The target is a CheY chemotaxis protein, or CheY-like receiver domain, from Pontibaca methylaminivorans.

Target sequence: MSSDICLPLAGKTILVVEDEYFQAEDLEQALVKAGARLAGPCPSVAAGRIALDGEPIDAAVLDINLGGEDVYALAEILNTRKIPFLFATGYDRASLPRSYRGTPVLEKPFGIEQLLDALVGLCESGERQAARKQRARQD

Starting minibinder sequence: SSEELALRKLEKMLAFGKEKYSPEQFRLMERLVRRIMDIVRRYGPTASGREIAALAFQAVDDYARENPEILEEIVEQARRAVYRIFLAQ

Predicted complex (target, then binder):
């Protein structure tokens, strides 16, 4: 069974918010190889907000260590728009705010397969939520 | 080529920094990164990655001393870029 041909994120647009350029480049390379389109990479909350307004986003990866910026402001926008997301964290393992205790967290360094599995799961959950909303409106 | 790849990576880093930093800090970053690019262009045909990295590290150190108002994180990002592009391979 060859997994190299599998494009688990084909047709998905993933927002990446990461302020360290080479980490953002590594994420981009992995996600594009998995079939995704990237919104970003965005080095700031402001860039992330602009990306959210520019195209539909299926899921997001938010680096908690975003250069002293309040990444949780962006997370609140994603929550309001029902866009699923996960946090990536590096050297700071401080507890997430309690409102985000259920949000997936990937601790750096993490494997590409771990990242892809998490994002596929997020995209599937978002699709189920969207389908439920469409049926509720029709009913 | 390795020269073209290095220049492309440095230009992508500038584009990313333009979205991240204030106009004043980005001008400082741009001047620093272009000094590195000039080293790549001048020495890329004949020098090893290790030799280019040594020249680029010296340029980063000199630039940071000449321009103490530059954010330390930009200086460190430039050092990391030199390492990653020219030494990590």
């Amino acid at each position: 069974m060859s997994s190299d041909i599998c494009l688990p994120l084909a047709g998905k647009t993933i927002l990446v918010v990461e302020d360290e350029y080479f980490q953002a480049e590594d994420l981009e390379q992995a996600l594009v190889k998995a079939g995704a389109r990237l919104a970003g990479p965005c080095p700031s909350v402001a860039a992330g907000r602009i990306a959210l307004d520019g195209e539909p986003i299926d899921a997001a990866v938010l680096d908690i260590n975003l250069g002293g910026e309040d990444v949780y402001a962006l997370a609140e926008i994603l929550n309001t728009r029902k866009i699923p997301f996960l946090f990536a964290t590096g050297y700071d393992r401080a507890s997430l705010p309690r409102s985000y205790r259920g949000t997936p967290v990937l601790e750096k360094p993490f494997g590409i397969e771990q990242l892809l599995d998490a994002l596929v799961g997020l995209c599937e959950s978002g699709e189920r939520q969207a389908a439920r909303k469409q049926r509720a409106r029709q009913d | 080529s390795s020269e073209e790849l290095a220049l492309r990576k440095l230009e992508k880093m500038l584009a990313f920094g333009k979205e991240k930093y204030s106009p004043e800090q980005f001008r400082l970053m741009e001047r620093l990164v272009r000094r590195i690019m000039d080293i790549v262009r001048r020495y890329g045909p004949t020098a090893s990655g290790r030799e280019i990295a040594a020249l680029a590290f010296q340029a980063v150190d000199d630039y940071a001393r000449e321009n103490p108002e530059i954010l330390e994180e930009i200086v460190e990002q430039a050092r990391r870029a030199v390492y990653r592009i020219f030494l990590a391979q």

Every structure and every effect on binding described here is a computed prediction, not a measurement.

The first trial mutates the binder's lysine 9 to valine, glutamate 19 to aspartate and lysine 20 to isoleucine. This form is predicted to grip the target far less tightly, and the starting design remains the current lead. In that design, Glu19 and Lys20 rest on the target's Pro43, and Lys20 forms both a salt bridge and a backbone hydrogen bond with the target's Asp19. Isoleucine can make neither bond, but the variant has no reliable placement, so the loss cannot be traced to one mutation.

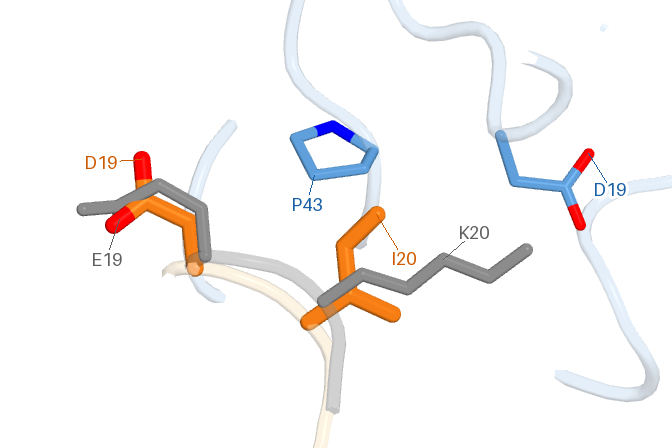
Lysine 20 to isoleucine and glutamate 19 to aspartate, overlaid on the earlier pose near target Asp19 and Pro43, with old side chains gray, new ones orange and target residues blue. Here and below, any dashes link polar atoms that lie close in one sampled model; only those that persist from model to model count as bonds in the text.

Changing glutamine 77 to methionine, in the binder's fourth helix, is predicted to be beneficial, and the variant becomes the current lead. Glutamine only grazes the target's Glu20 and Tyr21, whereas methionine lies against Tyr21 and Phe22. A flexible, nonpolar side chain probably suits these aromatic rings better than an amide does.

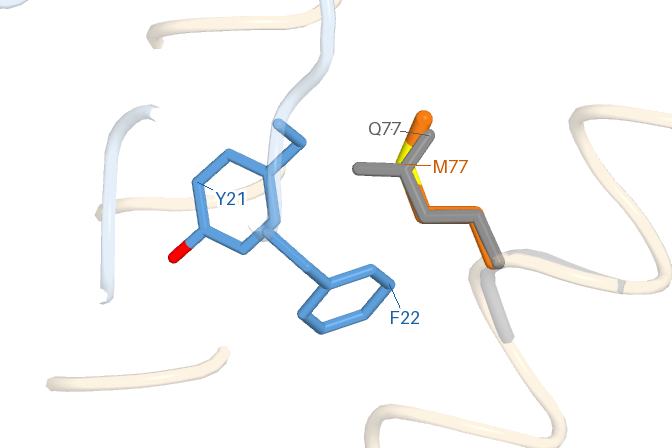
Glutamine 77 to methionine by target Tyr21 and Phe22, with the old binder overlaid on the new pose.

The next trial combines lysine 9 to arginine, methionine 13 to phenylalanine and arginine 84 to glutamine. Computationally, it binds less well than the current lead and is dropped. Arg9 gains a salt bridge to the target's Glu25, and Phe13 touches Tyr21 as methionine did. However, neutral Gln84 gives up bridges to the target's Glu25 and Asp26, and the binder's Met77 leaves Phe22. These losses may outweigh the gain.

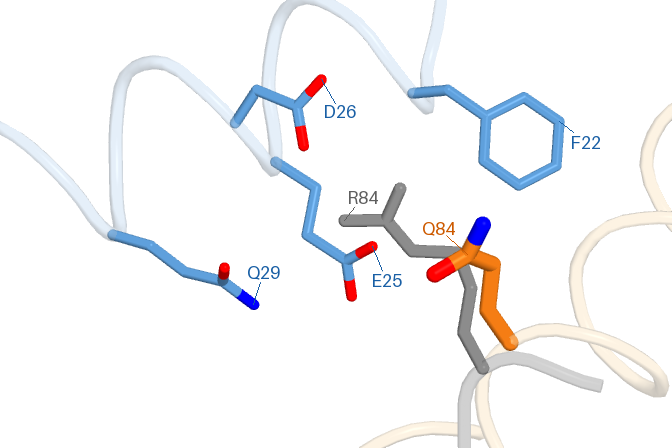
Arginine 84 to glutamine, with target Phe22, Glu25, Asp26 and Gln29.

With phenylalanine 57 changed to tyrosine and isoleucine 85 to arginine, the binder is predicted to hold more tightly, and both mutations are carried forward. Position 57, in the third helix, makes no lasting target contact before or after. Nor does Ile85, but the long, positive arginine reaches the target's Glu25. That salt bridge is the likelier source of the gain.

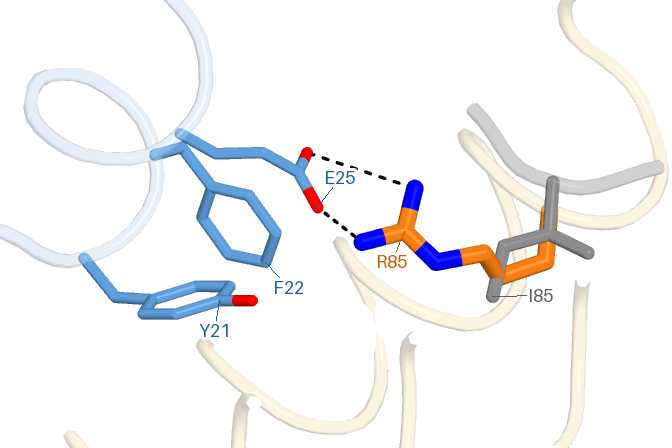
Isoleucine 85 to arginine, with target Tyr21, Phe22 and Glu25.

For phenylalanine 16 to threonine, the computed verdict is strongly detrimental, and the current lead stands. From the binder's first helix, Phe16 presses against the target's Asp19, Tyr21, Pro41 and Pro43. Small, polar threonine presumably cannot cover this surface, and the variant finds no convincing binding position.

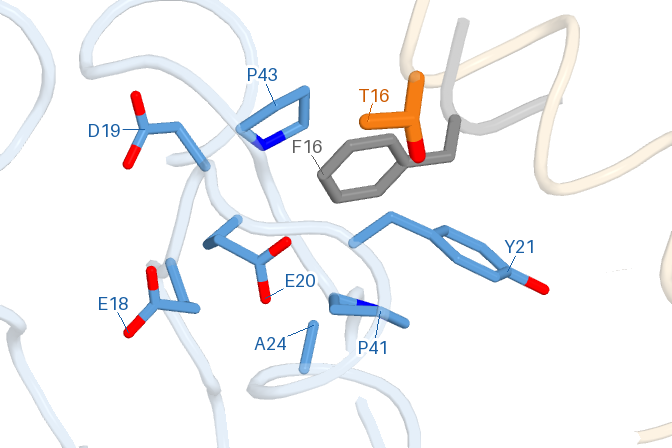
Phenylalanine 16 to threonine amid target residues including Asp19, Tyr21, Pro41 and Pro43.

Reverting methionine 77 to glutamine and arginine 85 to isoleucine gives modelled binding far below the current lead's, so both reversions are rejected. Gln77 touches the target's Phe22 but loses Tyr21, and Ile85 forfeits the bridge to Glu25. Because Tyr57 is still present, the result suggests that it cannot sustain the earlier gains alone.

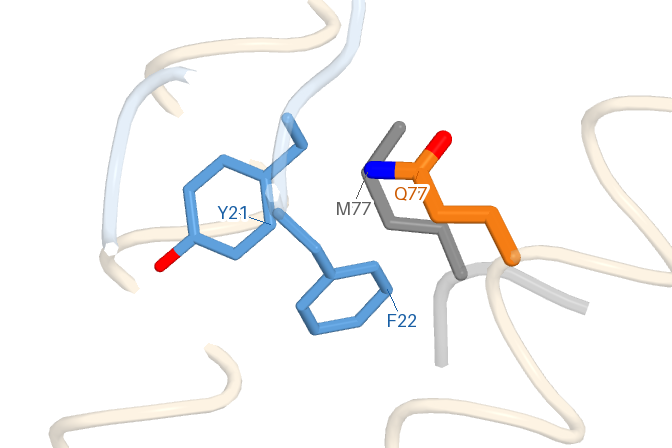
Methionine 77 to glutamine beside target Tyr21 and Phe22.

The form carrying lysine 12 to leucine, phenylalanine 16 to tryptophan and alanine 81 to arginine is expected to grip much more weakly and is set aside. Leu12 loses a salt bridge to the target's Glu28, and the bulkier Trp16 gains Glu20 but loses Pro41. Arg81 lies on the target's Phe22 and pairs with Glu25, as the binder's Lys9 now also does, while Arg85 loses that partner. The new charges may simply compete for one carboxylate.

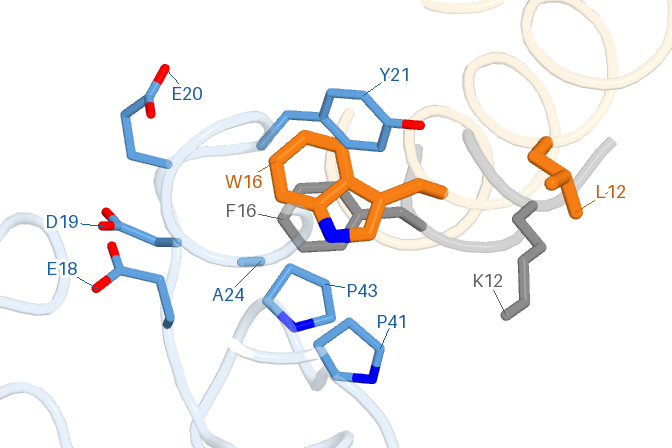
Phenylalanine 16 to tryptophan and lysine 12 to leucine, with target residues including Glu20, Tyr21, Pro41 and Pro43.

Arginine 80 to leucine with arginine 84 to serine is judged detrimental in the prediction, and neither is kept. Leu80 still meets the target's Phe22 but cannot bridge to Glu20. Short Ser84 scarcely reaches Phe22 and loses both Glu25 and Asp26. Arginine seems to do two jobs here, laying its long chain against the ring and offering its charged tip to the acids.

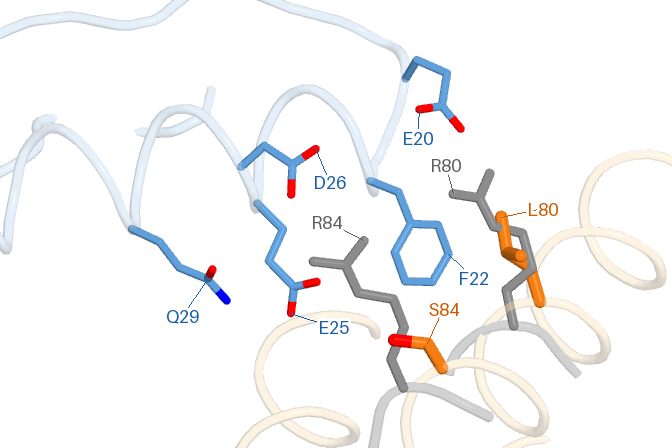
Arginine 84 to serine and arginine 80 to leucine, with target Glu20, Phe22, Glu25, Asp26 and Gln29.

Computationally, a binder with lysine 9 to tyrosine, phenylalanine 16 to tryptophan and lysine 20 to phenylalanine compares very poorly with the current lead and is discarded. No dependable pose emerges. Phe20 cannot donate lysine's hydrogen bond to the backbone of the target's Asp19, and three larger side chains may crowd the first helix's contact face.

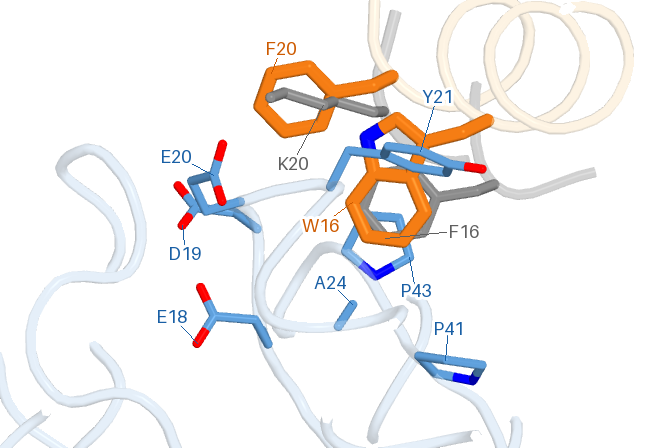
Phenylalanine 16 to tryptophan and lysine 20 to phenylalanine, with target residues including Asp19, Tyr21, Pro41 and Pro43.

Changing methionine 13 to isoleucine, phenylalanine 16 to arginine and lysine 20 to arginine loosens the predicted grip greatly, leaving the current lead in place. The variant's position is too uncertain to assign contacts. Although the target is acidic, Phe16 sits against its tyrosine and proline rings, where a charged group is probably a poor substitute.

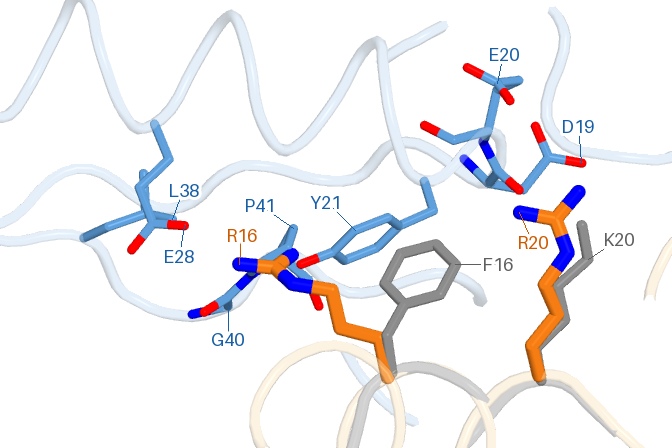
Phenylalanine 16 to arginine and lysine 20 to arginine, overlaid on the earlier pose near target residues including Asp19, Glu20, Tyr21 and Pro41.

The verdict on phenylalanine 16 to alanine with glutamate 19 to aspartate is a large predicted loss, and the pair is rejected. Again there is no trustworthy pose. Both mutations shorten side chains that rest on the target's Pro43, and the earlier threonine result suggests that removing the ring could be enough.

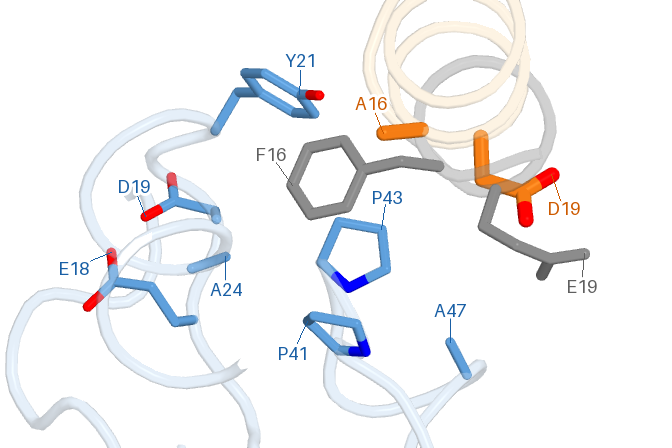
Phenylalanine 16 to alanine and glutamate 19 to aspartate, with target residues including Asp19, Tyr21, Pro41 and Pro43.

With lysine 9 changed to glutamate, computed binding compares unfavorably with the current lead, so lysine stays. Lys9 only brushes the target's Tyr21, Glu25 and Gln29. Yet after the charge reversal, the binder's Arg84 and Arg85 both lose Glu25, which pairs with Lys12 instead. An acid at the rim can apparently upset neighboring salt bridges.

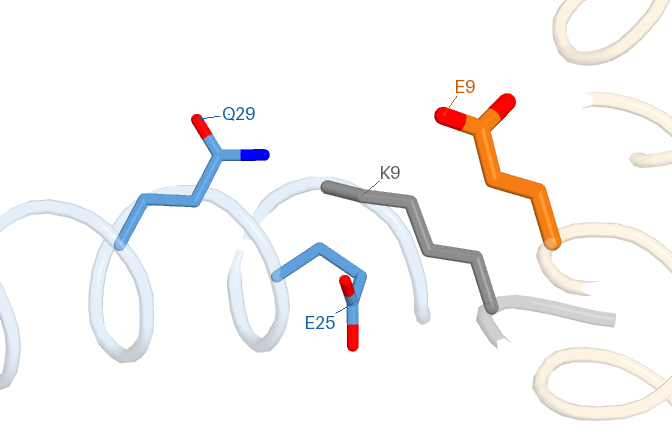
Lysine 9 to glutamate near target Glu25 and Gln29.

The arginine 85 to phenylalanine form is predicted to hold less tightly and is not retained. The new ring meets the target's Phe22, but the bridge to Glu25 is gone. This single mutation suggests that charge pairing is worth more here than added aromatic contact.

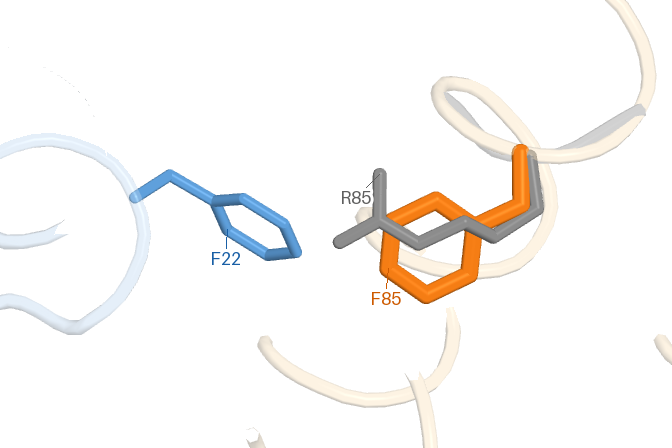
Arginine 85 to phenylalanine by target Phe22, with the old binder overlaid on the new pose.

Glutamate 19 to leucine, arginine 27 to alanine and arginine 80 to glutamate together earn a beneficial prediction, and all three enter the current lead. Leu19 keeps contact with the target's Pro43, a plausible partner for a nonpolar side chain. Position 27, in the second helix, has no persistent target contact either way. Glu80 stays on the target's Phe22 without the bridge to Glu20, and the binder's Met13 now reaches Phe22 too. No mutation can take sole credit, but the Glu20 bridge appears dispensable.

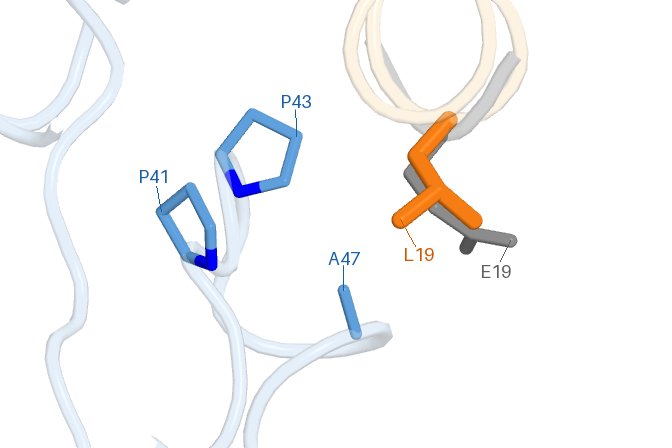
Glutamate 19 to leucine, with target Pro41, Pro43 and Ala47.

Computationally, lysine 12 to leucine with arginine 85 to phenylalanine binds far worse than the current lead and is abandoned. Both new side chains settle on the target's Tyr21, at the cost of bridges to Glu28 and Glu25. The binder's Lys9 picks up Glu25, but Lys20 loses the target's Asp19 and Pro43, and Met77 loses Tyr21. The interface seems to shift without these two charges.

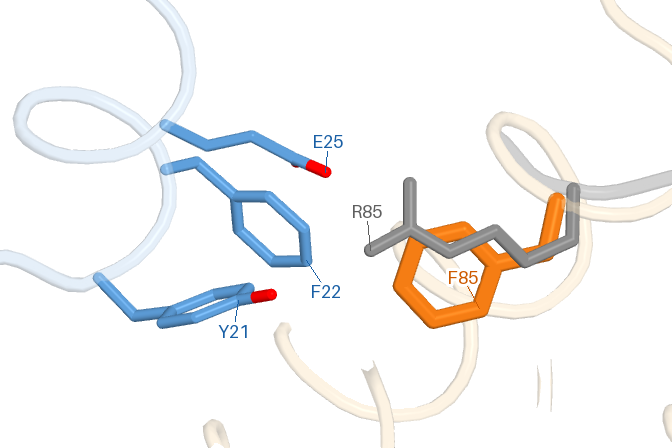
Arginine 85 to phenylalanine, with target Tyr21, Phe22 and Glu25.

The form with methionine 77 to isoleucine and arginine 85 to methionine has a weaker predicted grip, so the current lead is unchanged. Ile77 preserves contact with the target's Tyr21 and Phe22, though the binder's Met13 slips off Phe22. Met85 makes no lasting contact, which again points to the missing Glu25 bridge as a likely cost.

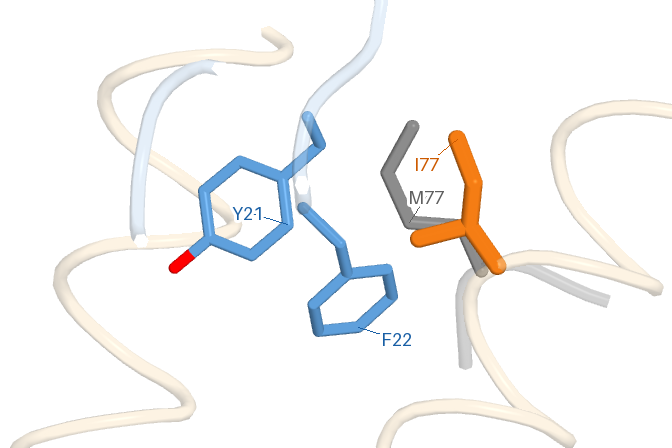
Methionine 77 to isoleucine beside target Tyr21 and Phe22.

For leucine 19 to isoleucine, the computed verdict is strongly detrimental, and leucine stays. Isoleucine loses the target's Pro43, while the binder's Lys12 loses Glu28 and both Arg84 and Arg85 lose Glu25. Branching nearer the backbone may shorten its reach or strain the helix, but the local contacts do not fully explain so widespread a change.

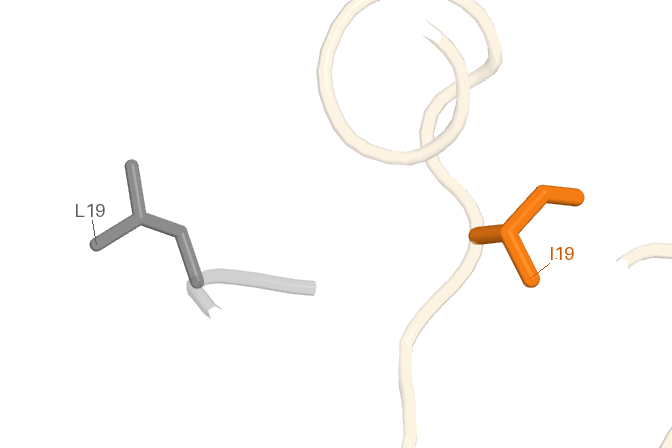
Leucine 19 to isoleucine, with the old binder overlaid on the new pose and no target residue close enough to draw.

The best design overall therefore carries glutamate 19 to leucine, arginine 27 to alanine, phenylalanine 57 to tyrosine, glutamine 77 to methionine, arginine 80 to glutamate and isoleucine 85 to arginine. It is predicted to bind far better than the start, with a confidently modelled interface.

Final sequence: SSEELALRKLEKMLAFGKLKYSPEQFALMERLVRRIMDIVRRYGPTASGREIAALAYQAVDDYARENPEILEEIVEMAREAVYRRFLAQ

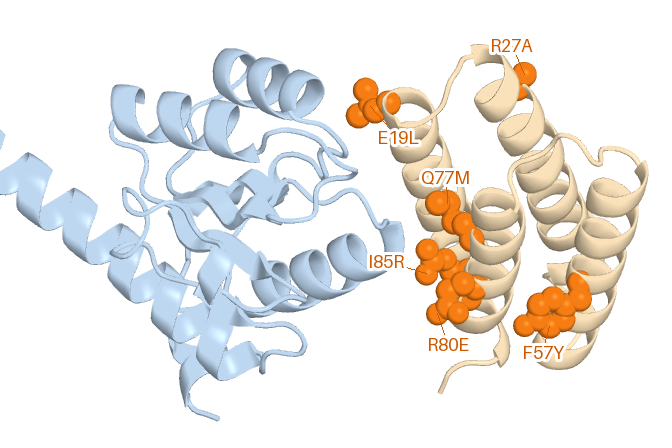
The whole final complex, with the target pale blue, the binder pale orange and side chains that differ from the start as orange spheres.

Against this target, the predictions favor a nonpolar center bordered by well-placed positive charges, supplied by the binder's first and fourth helices. Phe16 covers the target's Tyr21, Pro41 and Pro43, Leu19 adds to the contact with Pro43, and Met13 and Met77 lie over Tyr21 and Phe22. Around them, the binder's Lys20 hydrogen bonds to the backbone of Asp19, Lys12 pairs with Glu28, Arg84 with Glu25 and Asp26, and Arg85 with Glu25. Position 80 touches the target's Phe22 and need not be positive.

The predictions argue against replacing the binder's Phe16, or placing isoleucine at 19 or an acid at 9. They also disfavor trading Arg85 for a nonpolar residue. Every variant that replaces Lys12, Lys20 or Arg84 fares worse as well, although these are tested only alongside other mutations.